A phenylalanine on a helix of the target, a BRCT domain-containing protein from Bacillaceae, marked this site. In the starting antibody Fv, side chains from both the heavy chain (HC) and the light chain (LC) gathered around its ring.

Target sequence: MKENHSIAGKNFVITGRLSKTRREVASEIIANGGNMMGAVTAKTDYLIIGQRFGNTKTSAAFRHGTYTITEDELYKMIEKEY

Starting design: VH: QVQLQESGPGLVAPSQSLSITCTVSGFSLTDADINWVRQPPGKGLEWLGMIRRSGSTNYNSALKSRLSISKDNSKSQVFLKMNSLHTDDTARYYCARDRSQVILYWGQGTTVTVSS VL: DIVLTQSPASLSASVGETVTITCRASGNVGNYLAWYQQKQGKSPQLLVYYTSNLLDGVPSRFSGSGSGTQYSLKINSLQPDDFGSYYCQHFRNPRTFGGGTKLEIK

Predicted complex (target, then binder):
Amino acid sequence: MKENHSIAGKNFVITGRLSKTRREVASEIIANGGNMMGAVTAKTDYLIIGQRFGNTKTSAAFRHGTYTITEDELYKMIEKEY
Amino acid sequence: QVQLQESGPGLVAPSQSLSITCTVSGFSLTDADINWVRQPPGKGLEWLGMIRRSGSTNYNSALKSRLSISKDNSKSQVFLKMNSLHTDDTARYYCARDRSQVILYWGQGTTVTVSS
Amino acid sequence: DIVLTQSPASLSASVGETVTITCRASGNVGNYLAWYQQKQGKSPQLLVYYTSNLLDGVPSRFSGSGSGTQYSLKINSLQPDDFGSYYCQHFRNPRTFGGGTKLEIK
């Protein structure tokens, strides 16, 4: 119903600290038809990078070619066409 | 097999416009973000701007008023246009592709000389 | 735009020495920092991404570190192949490169 083509059906992973809690961000992604994952795999569409992120998810993202975005870019995808 | 190749005019007069084409192969521009970087002779690298897979752009703030980056996905081409050339714009111009938002793949570059 | 200041601008060193190149940012780049090597007449090549991740195939004698506004690239036991120019780059938009460090054989 309220599907967002930028979000719906897409797989997301979060790394580091965001301005909102991870639960709040995950809830917004799920509400727009997206899926949350715990680790970056070949199926991951986006890695959301916050503050103080570690090497595990960023190196996995590079190996898989995963598109990385900031929290601000995520909210532009949710609110407006990116 | 990711490849990028720049093609430019070689020599351009001051006050004129520069147009450089980046032709890519081994990937689709609908799945890639492309950067433009230049390097004056004997000097360092300068990021000029980028065009994302979506078509949105970002520019070096100091050059933004003179720069335009566009693309044609069907032709696998990215275009750099720079207006109002100065001799200081003499440089080797590169196009380069990101992997996970980090520049990884570079073209060989093309030299542009701005001289009267 | 964030300015990256590299130090030193040039450096002479001998094979077997350890060198450190620094990159200071005018604002917090949040570890969105890469290091590139450029040999004379060649395109730049990625060495380190996200501050400390080594690109596959880069020798382990290279290491990157830092946070906030202070970053460094360390090269242990220099080899002949390591001489050239080094650039830091932050990749938050708009992106900027450091001014470069020319590493020459002594």

All structures and binding outcomes here were computed, not measured. Binder residues carry HC or LC, and all others belong to the target. Numbering runs sequentially along each chain and follows no antibody scheme.

The first design changed D to Y at HC position 33, N to Y at HC 58, N to Y at LC 31 and S to K at LC 52. HC D33 had hydrogen-bonded to Y67, LC N31 had touched F53, and LC S52 had bonded to N55, while HC N58 had no steady partner. Benchmarked against the start, it ranked higher for predicted binding, and all four edits were kept. LC Y31 spread across I49, F53 and T68 to T70, hydrogen-bonding to the strand backbone, and LC K52 reached the backbone of F53. These additions probably outweighed the backbone bonds that HC R99 lost.

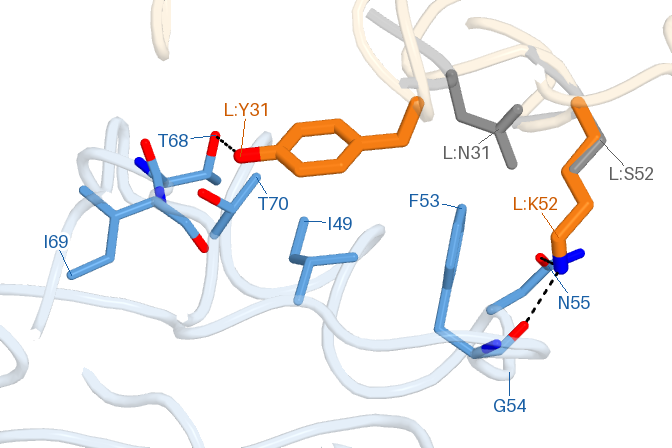
N to Y at LC 31 and S to K at LC 52 near F53, N55 and T68, with the old binder laid onto the new pose, old side chains gray, new ones orange and target residues blue. These views use one predicted model apiece and draw its polar contacts as dashes; only those that persist from model to model count as bonds in the text.

The next design changed Y to T at LC position 31, Y to L at LC 32, Y to R at LC 50 and R to L at LC 92. The tyrosines had covered a patch including F53, T58, T68 and T70, and LC R92 had formed a salt bridge with E73. Following these edits, the binder was predicted to bind far less tightly than the best design so far. No reliable pose emerged, plausibly because aromatic cover and a charge pair vanished together.

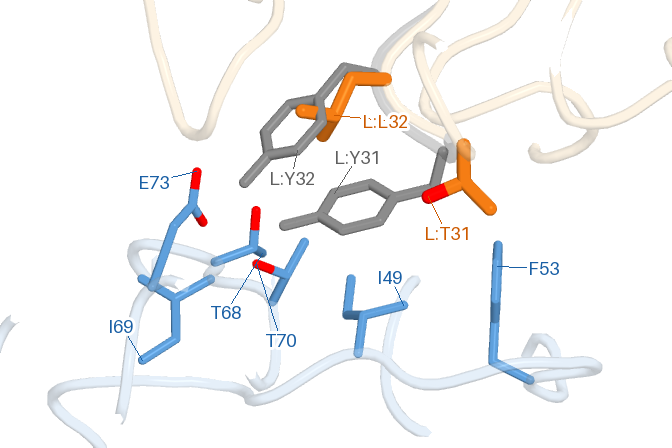
Y to T at LC 31 and Y to L at LC 32, laid onto the earlier pose near F53, T70 and E73.

Another design changed Y to I at HC position 33, S to L at HC 100, Y to H at LC 32 and Y to F at LC 50. HC Y33 had touched Y67, HC S100 had bonded to the backbone of A61 and T66, and the LC tyrosines had met T58, T68, T70 and E73. Within the binder, these edits sharply decreased predicted affinity. Its placement was uncertain, but leucine cannot make serine's side-chain hydrogen bonds and may have crowded that spot.

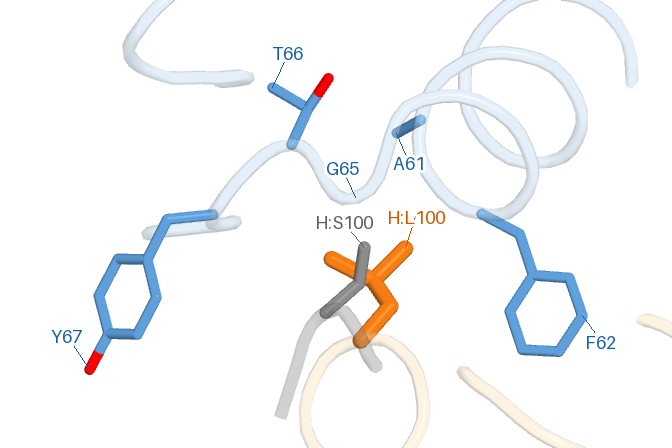
S to L at HC 100 beside A61, F62 and T66.

Next came Q to L at HC position 101, Y to I at LC 49, K to Y at LC 52 and N to L at LC 53. HC Q101 had hydrogen-bonded to T68, LC K52 to F53 and N55, and LC N53 to T58 and S59, while LC Y49 lay against F62. Swapping these in left a much weaker predicted binder, with no dependable pose. Trading polar groups for greasier ones probably suited this hydroxyl-rich surface poorly.

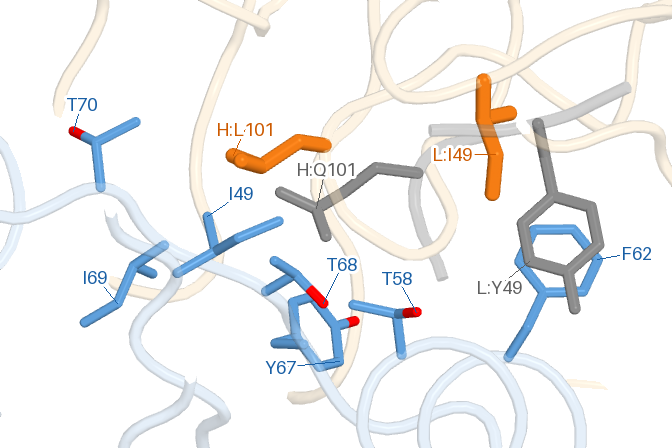
Q to L at HC 101 and Y to I at LC 49 near F62, Y67 and T68.

The fifth design changed Y to S at LC position 31, Y to F at LC 49, N to K at LC 53 and L to V at LC 55. LC Y31 had spanned F53 and the T68 strand, LC N53 had bonded to T58 and S59, and the other two had flanked F62. According to the prediction, the edits made the binder far worse at holding the target. The pose shifted, LC S31 kept only F53, and LC V55 fell short of F62, although LC F49 still reached it. The shortened side chains were a likely cause.

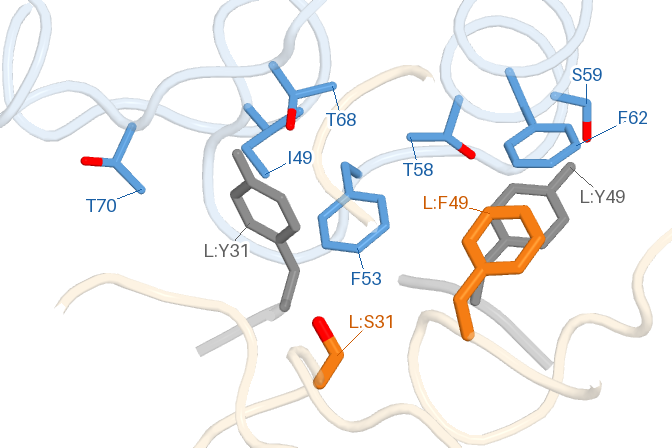
Y to S at LC 31 and Y to F at LC 49 near F53, F62 and T68.

The sixth changed R to L at HC position 52, S to D at HC 54 and G to I at LC 30, none of which had steadily touched the target. Given these edits, predicted binding rose, and this became the best design so far. HC L52 and HC D54 met E3, which also gained hydrogen bonds from HC Y33 and the HC R53 backbone, and LC I30 reached T70. The wider footprint apparently outweighed the like charges of HC D54 and E3, as well as some contacts lost by LC Y31.

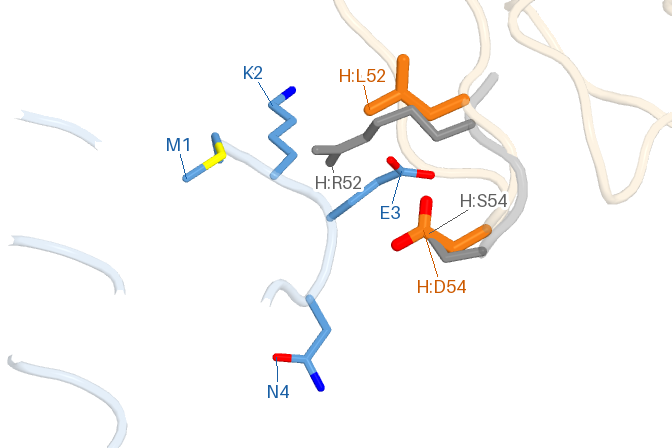
S to D at HC 54 and R to L at HC 52 beside M1, K2 and E3.

Onto that base went R to K at HC position 53, Y to R at LC 31, Y to D at LC 32 and Y to K at LC 49. HC R53 had formed a salt bridge with E3, and the tyrosines had covered Q51, F53, T68, S59 and F62. Against the best design so far, this one ranked far lower for predicted binding. It could not be placed reliably, perhaps because burying charges where rings had been was costly.

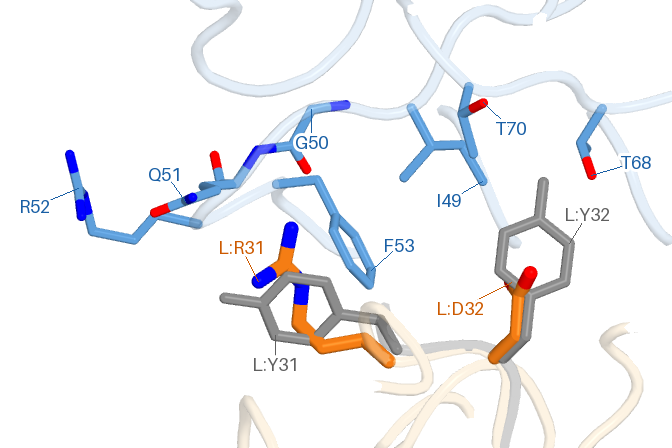
Y to R at LC 31 and Y to D at LC 32, laid onto the earlier pose near Q51, F53 and T68.

The eighth design changed Y to K at HC position 33, D to T at HC 54, T to R at HC 57 and Y to W at LC 50. HC Y33 had touched E3 and Y67, HC D54 had adjoined E3, and the HC T57 backbone had bonded to K2. LC Y50 had met I49, F53 and T68. Following the edits, the binder was expected to bind far less tightly. Its pose was unresolved, though tryptophan's bulk or the loss of the HC Y33 ring could have contributed.

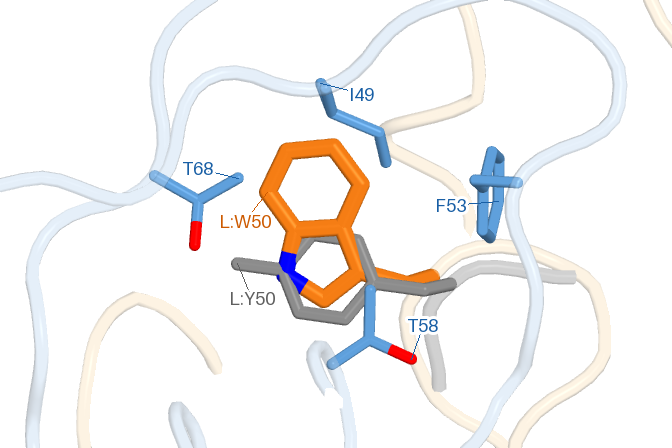
Y to W at LC 50 among I49, F53, T58 and T68.

Then came L to F at HC position 52, Y to F at HC 58, Q to M at HC 101 and Y to E at LC 31. HC L52 had touched E3, HC Y58 and HC Q101 had bonded to the backbone at K2 and T68 respectively, and LC Y31 had met Q51 and F53. These edits greatly decreased modelled affinity. The binder moved, losing E3 contacts and bringing HC F52 to E73 and HC F58 to K76. HC M101 touched T68 without bonding to it, suggesting that the lost hydrogen bonds had helped set the pose.

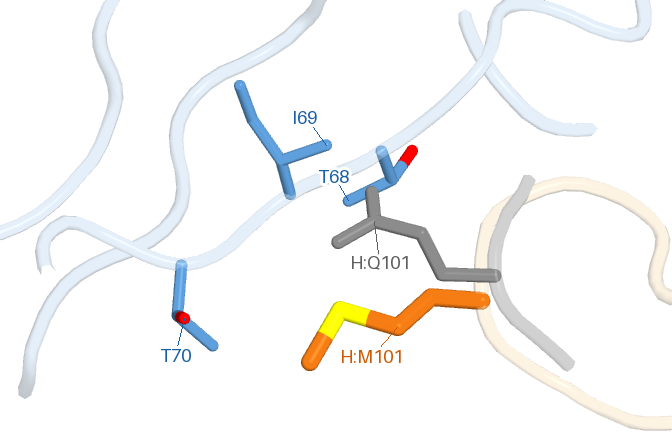
Q to M at HC 101 beside T68, I69 and T70, with the old binder laid onto the new pose.

The tenth design changed Y to N at HC position 58, S to A at HC 100 and K to S at LC 52. The old residues had hydrogen-bonded to the backbone of K2, T66 and F53 respectively. Swapping these in left a far weaker binder in the prediction. HC N58 still touched K2, HC A100 still met F62 and G65, and LC S52 bonded to N55, but those backbone bonds were gone. Their loss was the likeliest explanation, though no single edit could be blamed.

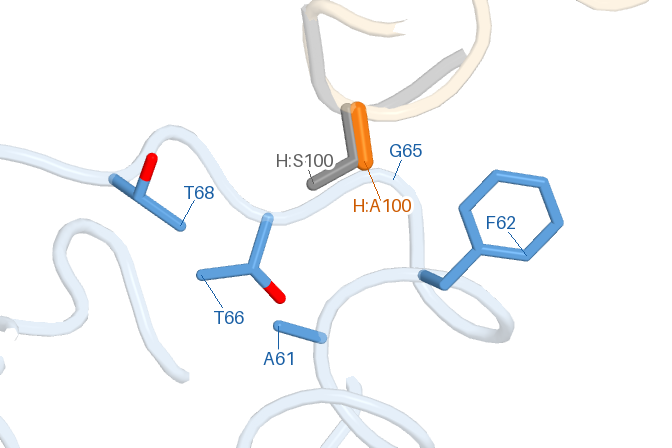
S to A at HC 100 beside F62, G65 and T66.

Another design changed Y to R at LC position 31, Y to F at LC 49 and Y to K at LC 50. Together these rings had covered I49, Q51, F53, S59, F62 and T68. By the prediction, the edits made the binder much worse at holding the target. No trustworthy pose resulted, and flexible cations were probably poor substitutes for rings around F53.

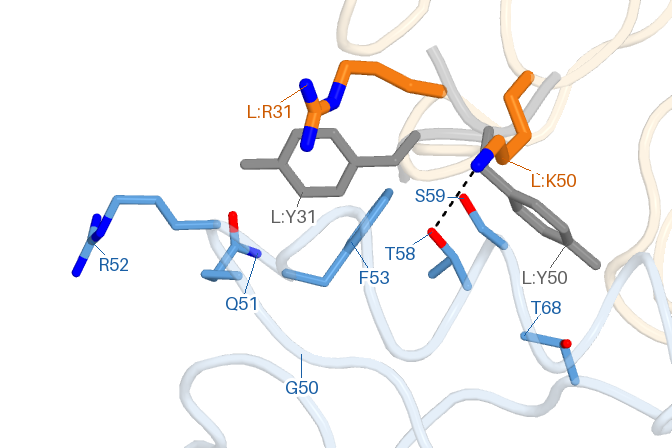
Y to K at LC 50 and Y to R at LC 31 near Q51, F53 and T68.

The twelfth design changed Y to Q at LC position 32, L to F at LC 33, T to I at LC 51 and R to Y at LC 95. Only LC Y32 had held a steady partner, T68. With these edits, computed binding rose, making this the best design so far. LC I51 met F53, and LC Y95 joined HC M50 and HC Y58 around M1. LC Q32 only grazed T70, and LC F33 made no lasting contact, so the new hydrophobic packing seemed the likelier source of the gain.

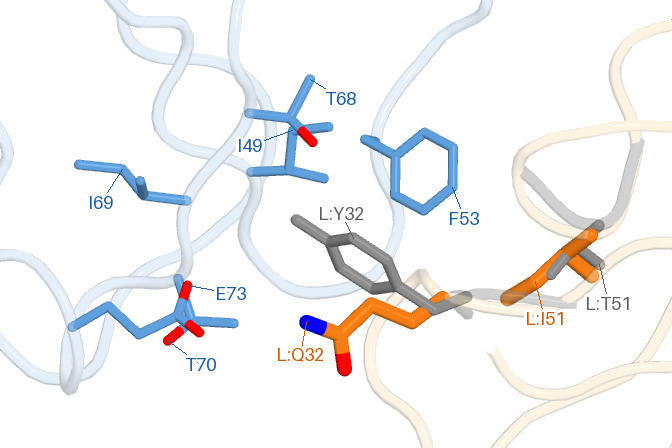
Y to Q at LC 32 and T to I at LC 51 near F53, T68 and T70.

To that design were added R to Y at HC position 53, S to Y at HC 56, I to Q at LC 30 and N to Y at LC 53. HC R53 had paired with E3, HC S56 had brushed K2, LC I30 had touched G50 and T70, and LC N53 had bonded to T58. Benchmarked against the best design so far, it ranked far lower for predicted binding. Its placement was unclear, but the lost salt bridge and added bulk were plausible causes.

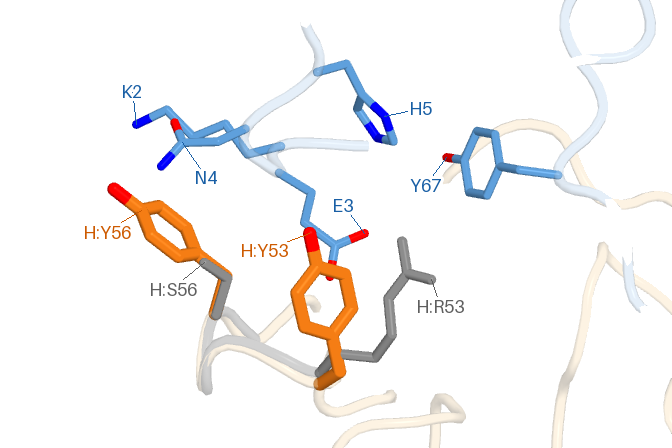
R to Y at HC 53 and S to Y at HC 56, laid onto the earlier pose near K2, E3 and Y67.

The fourteenth design changed L to Y at HC position 52, S to D at HC 100, I to V at LC 30 and K to Y at LC 52. HC L52 had touched E3, and LC I30 had met G50 and T70. HC S100 had bonded to the backbone at A61 and T66, and LC K52 at F53. After these edits, the binder was predicted to bind much less tightly. No convincing pose formed, possibly because aspartate cannot donate hydrogen bonds as serine does.

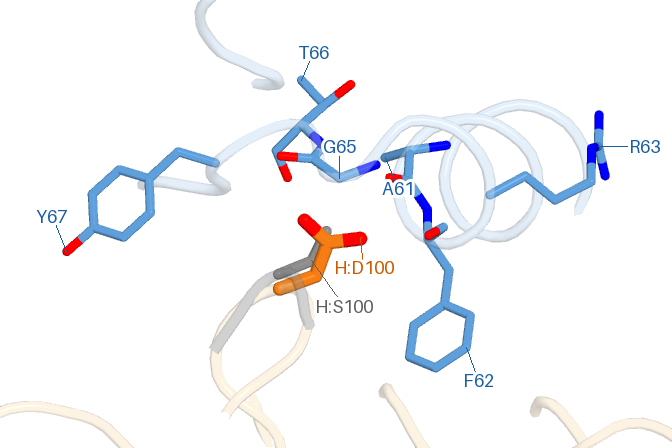
S to D at HC 100 beside A61, F62 and T66.

The next design changed L to E at HC position 52, D to L at HC 54, I to A at LC 51 and Y to F at LC 95. The HC pair had sat by E3, LC I51 against F53 and LC Y95 against M1. Given these edits, predicted binding dropped steeply. The pose moved, with HC E52 forming a salt bridge to K10, LC F95 meeting Y67 and LC A51 losing F53. Repulsion between the new glutamate and E3 may have dislodged the target's N-terminal segment.

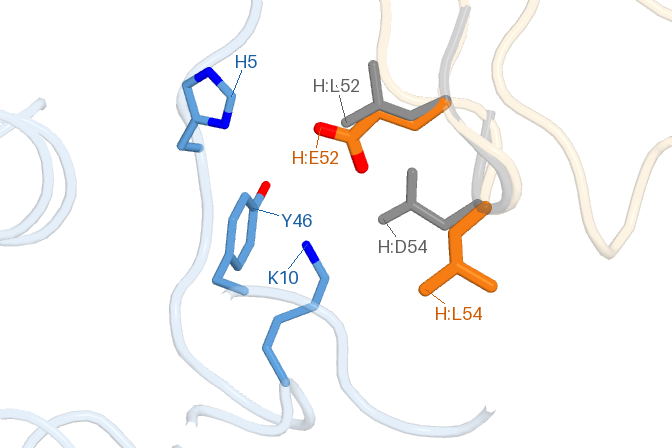
L to E at HC 52 and D to L at HC 54 near H5, K10 and Y46, with the old binder laid onto the new pose.

The best design overall was the twelfth, which also carried the edits of the first and sixth. It ranked far above the start for predicted binding, with a confidently modelled interface.

Final design: VH: QVQLQESGPGLVAPSQSLSITCTVSGFSLTDAYINWVRQPPGKGLEWLGMILRDGSTYYNSALKSRLSISKDNSKSQVFLKMNSLHTDDTARYYCARDRSQVILYWGQGTTVTVSS VL: DIVLTQSPASLSASVGETVTITCRASGNVIYQFAWYQQKQGKSPQLLVYYIKNLLDGVPSRFSGSGSGTQYSLKINSLQPDDFGSYYCQHFRNPYTFGGGTKLEIK

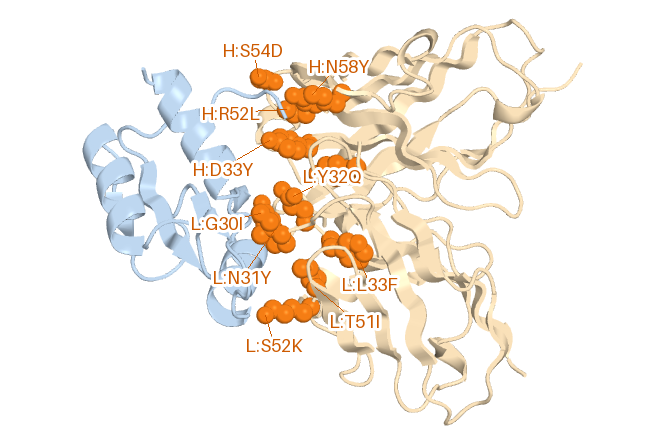
The whole final complex, with the target pale blue, the binder pale orange and side chains that differ from the start as orange spheres.

Because edits always came in groups, preferences at single positions remained inferences. The predictions favored aromatic and aliphatic cover on both target phenylalanines: LC L46, LC Y49, LC Y50, LC L55 and HC L104 around F62, and LC Y31, LC Y50 and LC I51 around F53. They also favored side chains that hydrogen-bond to the target's backbone, namely a small serine at HC 100, glutamine at HC 101, lysine at LC 52 and tyrosine at LC 31 and HC 58. At the edges, they favored HC Y33, HC L52 and HC R53 around E3, LC R92 opposite E73, LC I30 on T70 and LC Y95 on M1. The tyrosine at LC 32 proved replaceable in one setting. The edits to avoid, on these predictions, were small or charged replacements for the rings around F53, an acid at HC 52, and swaps that removed the backbone bonds of HC S100 or HC Q101.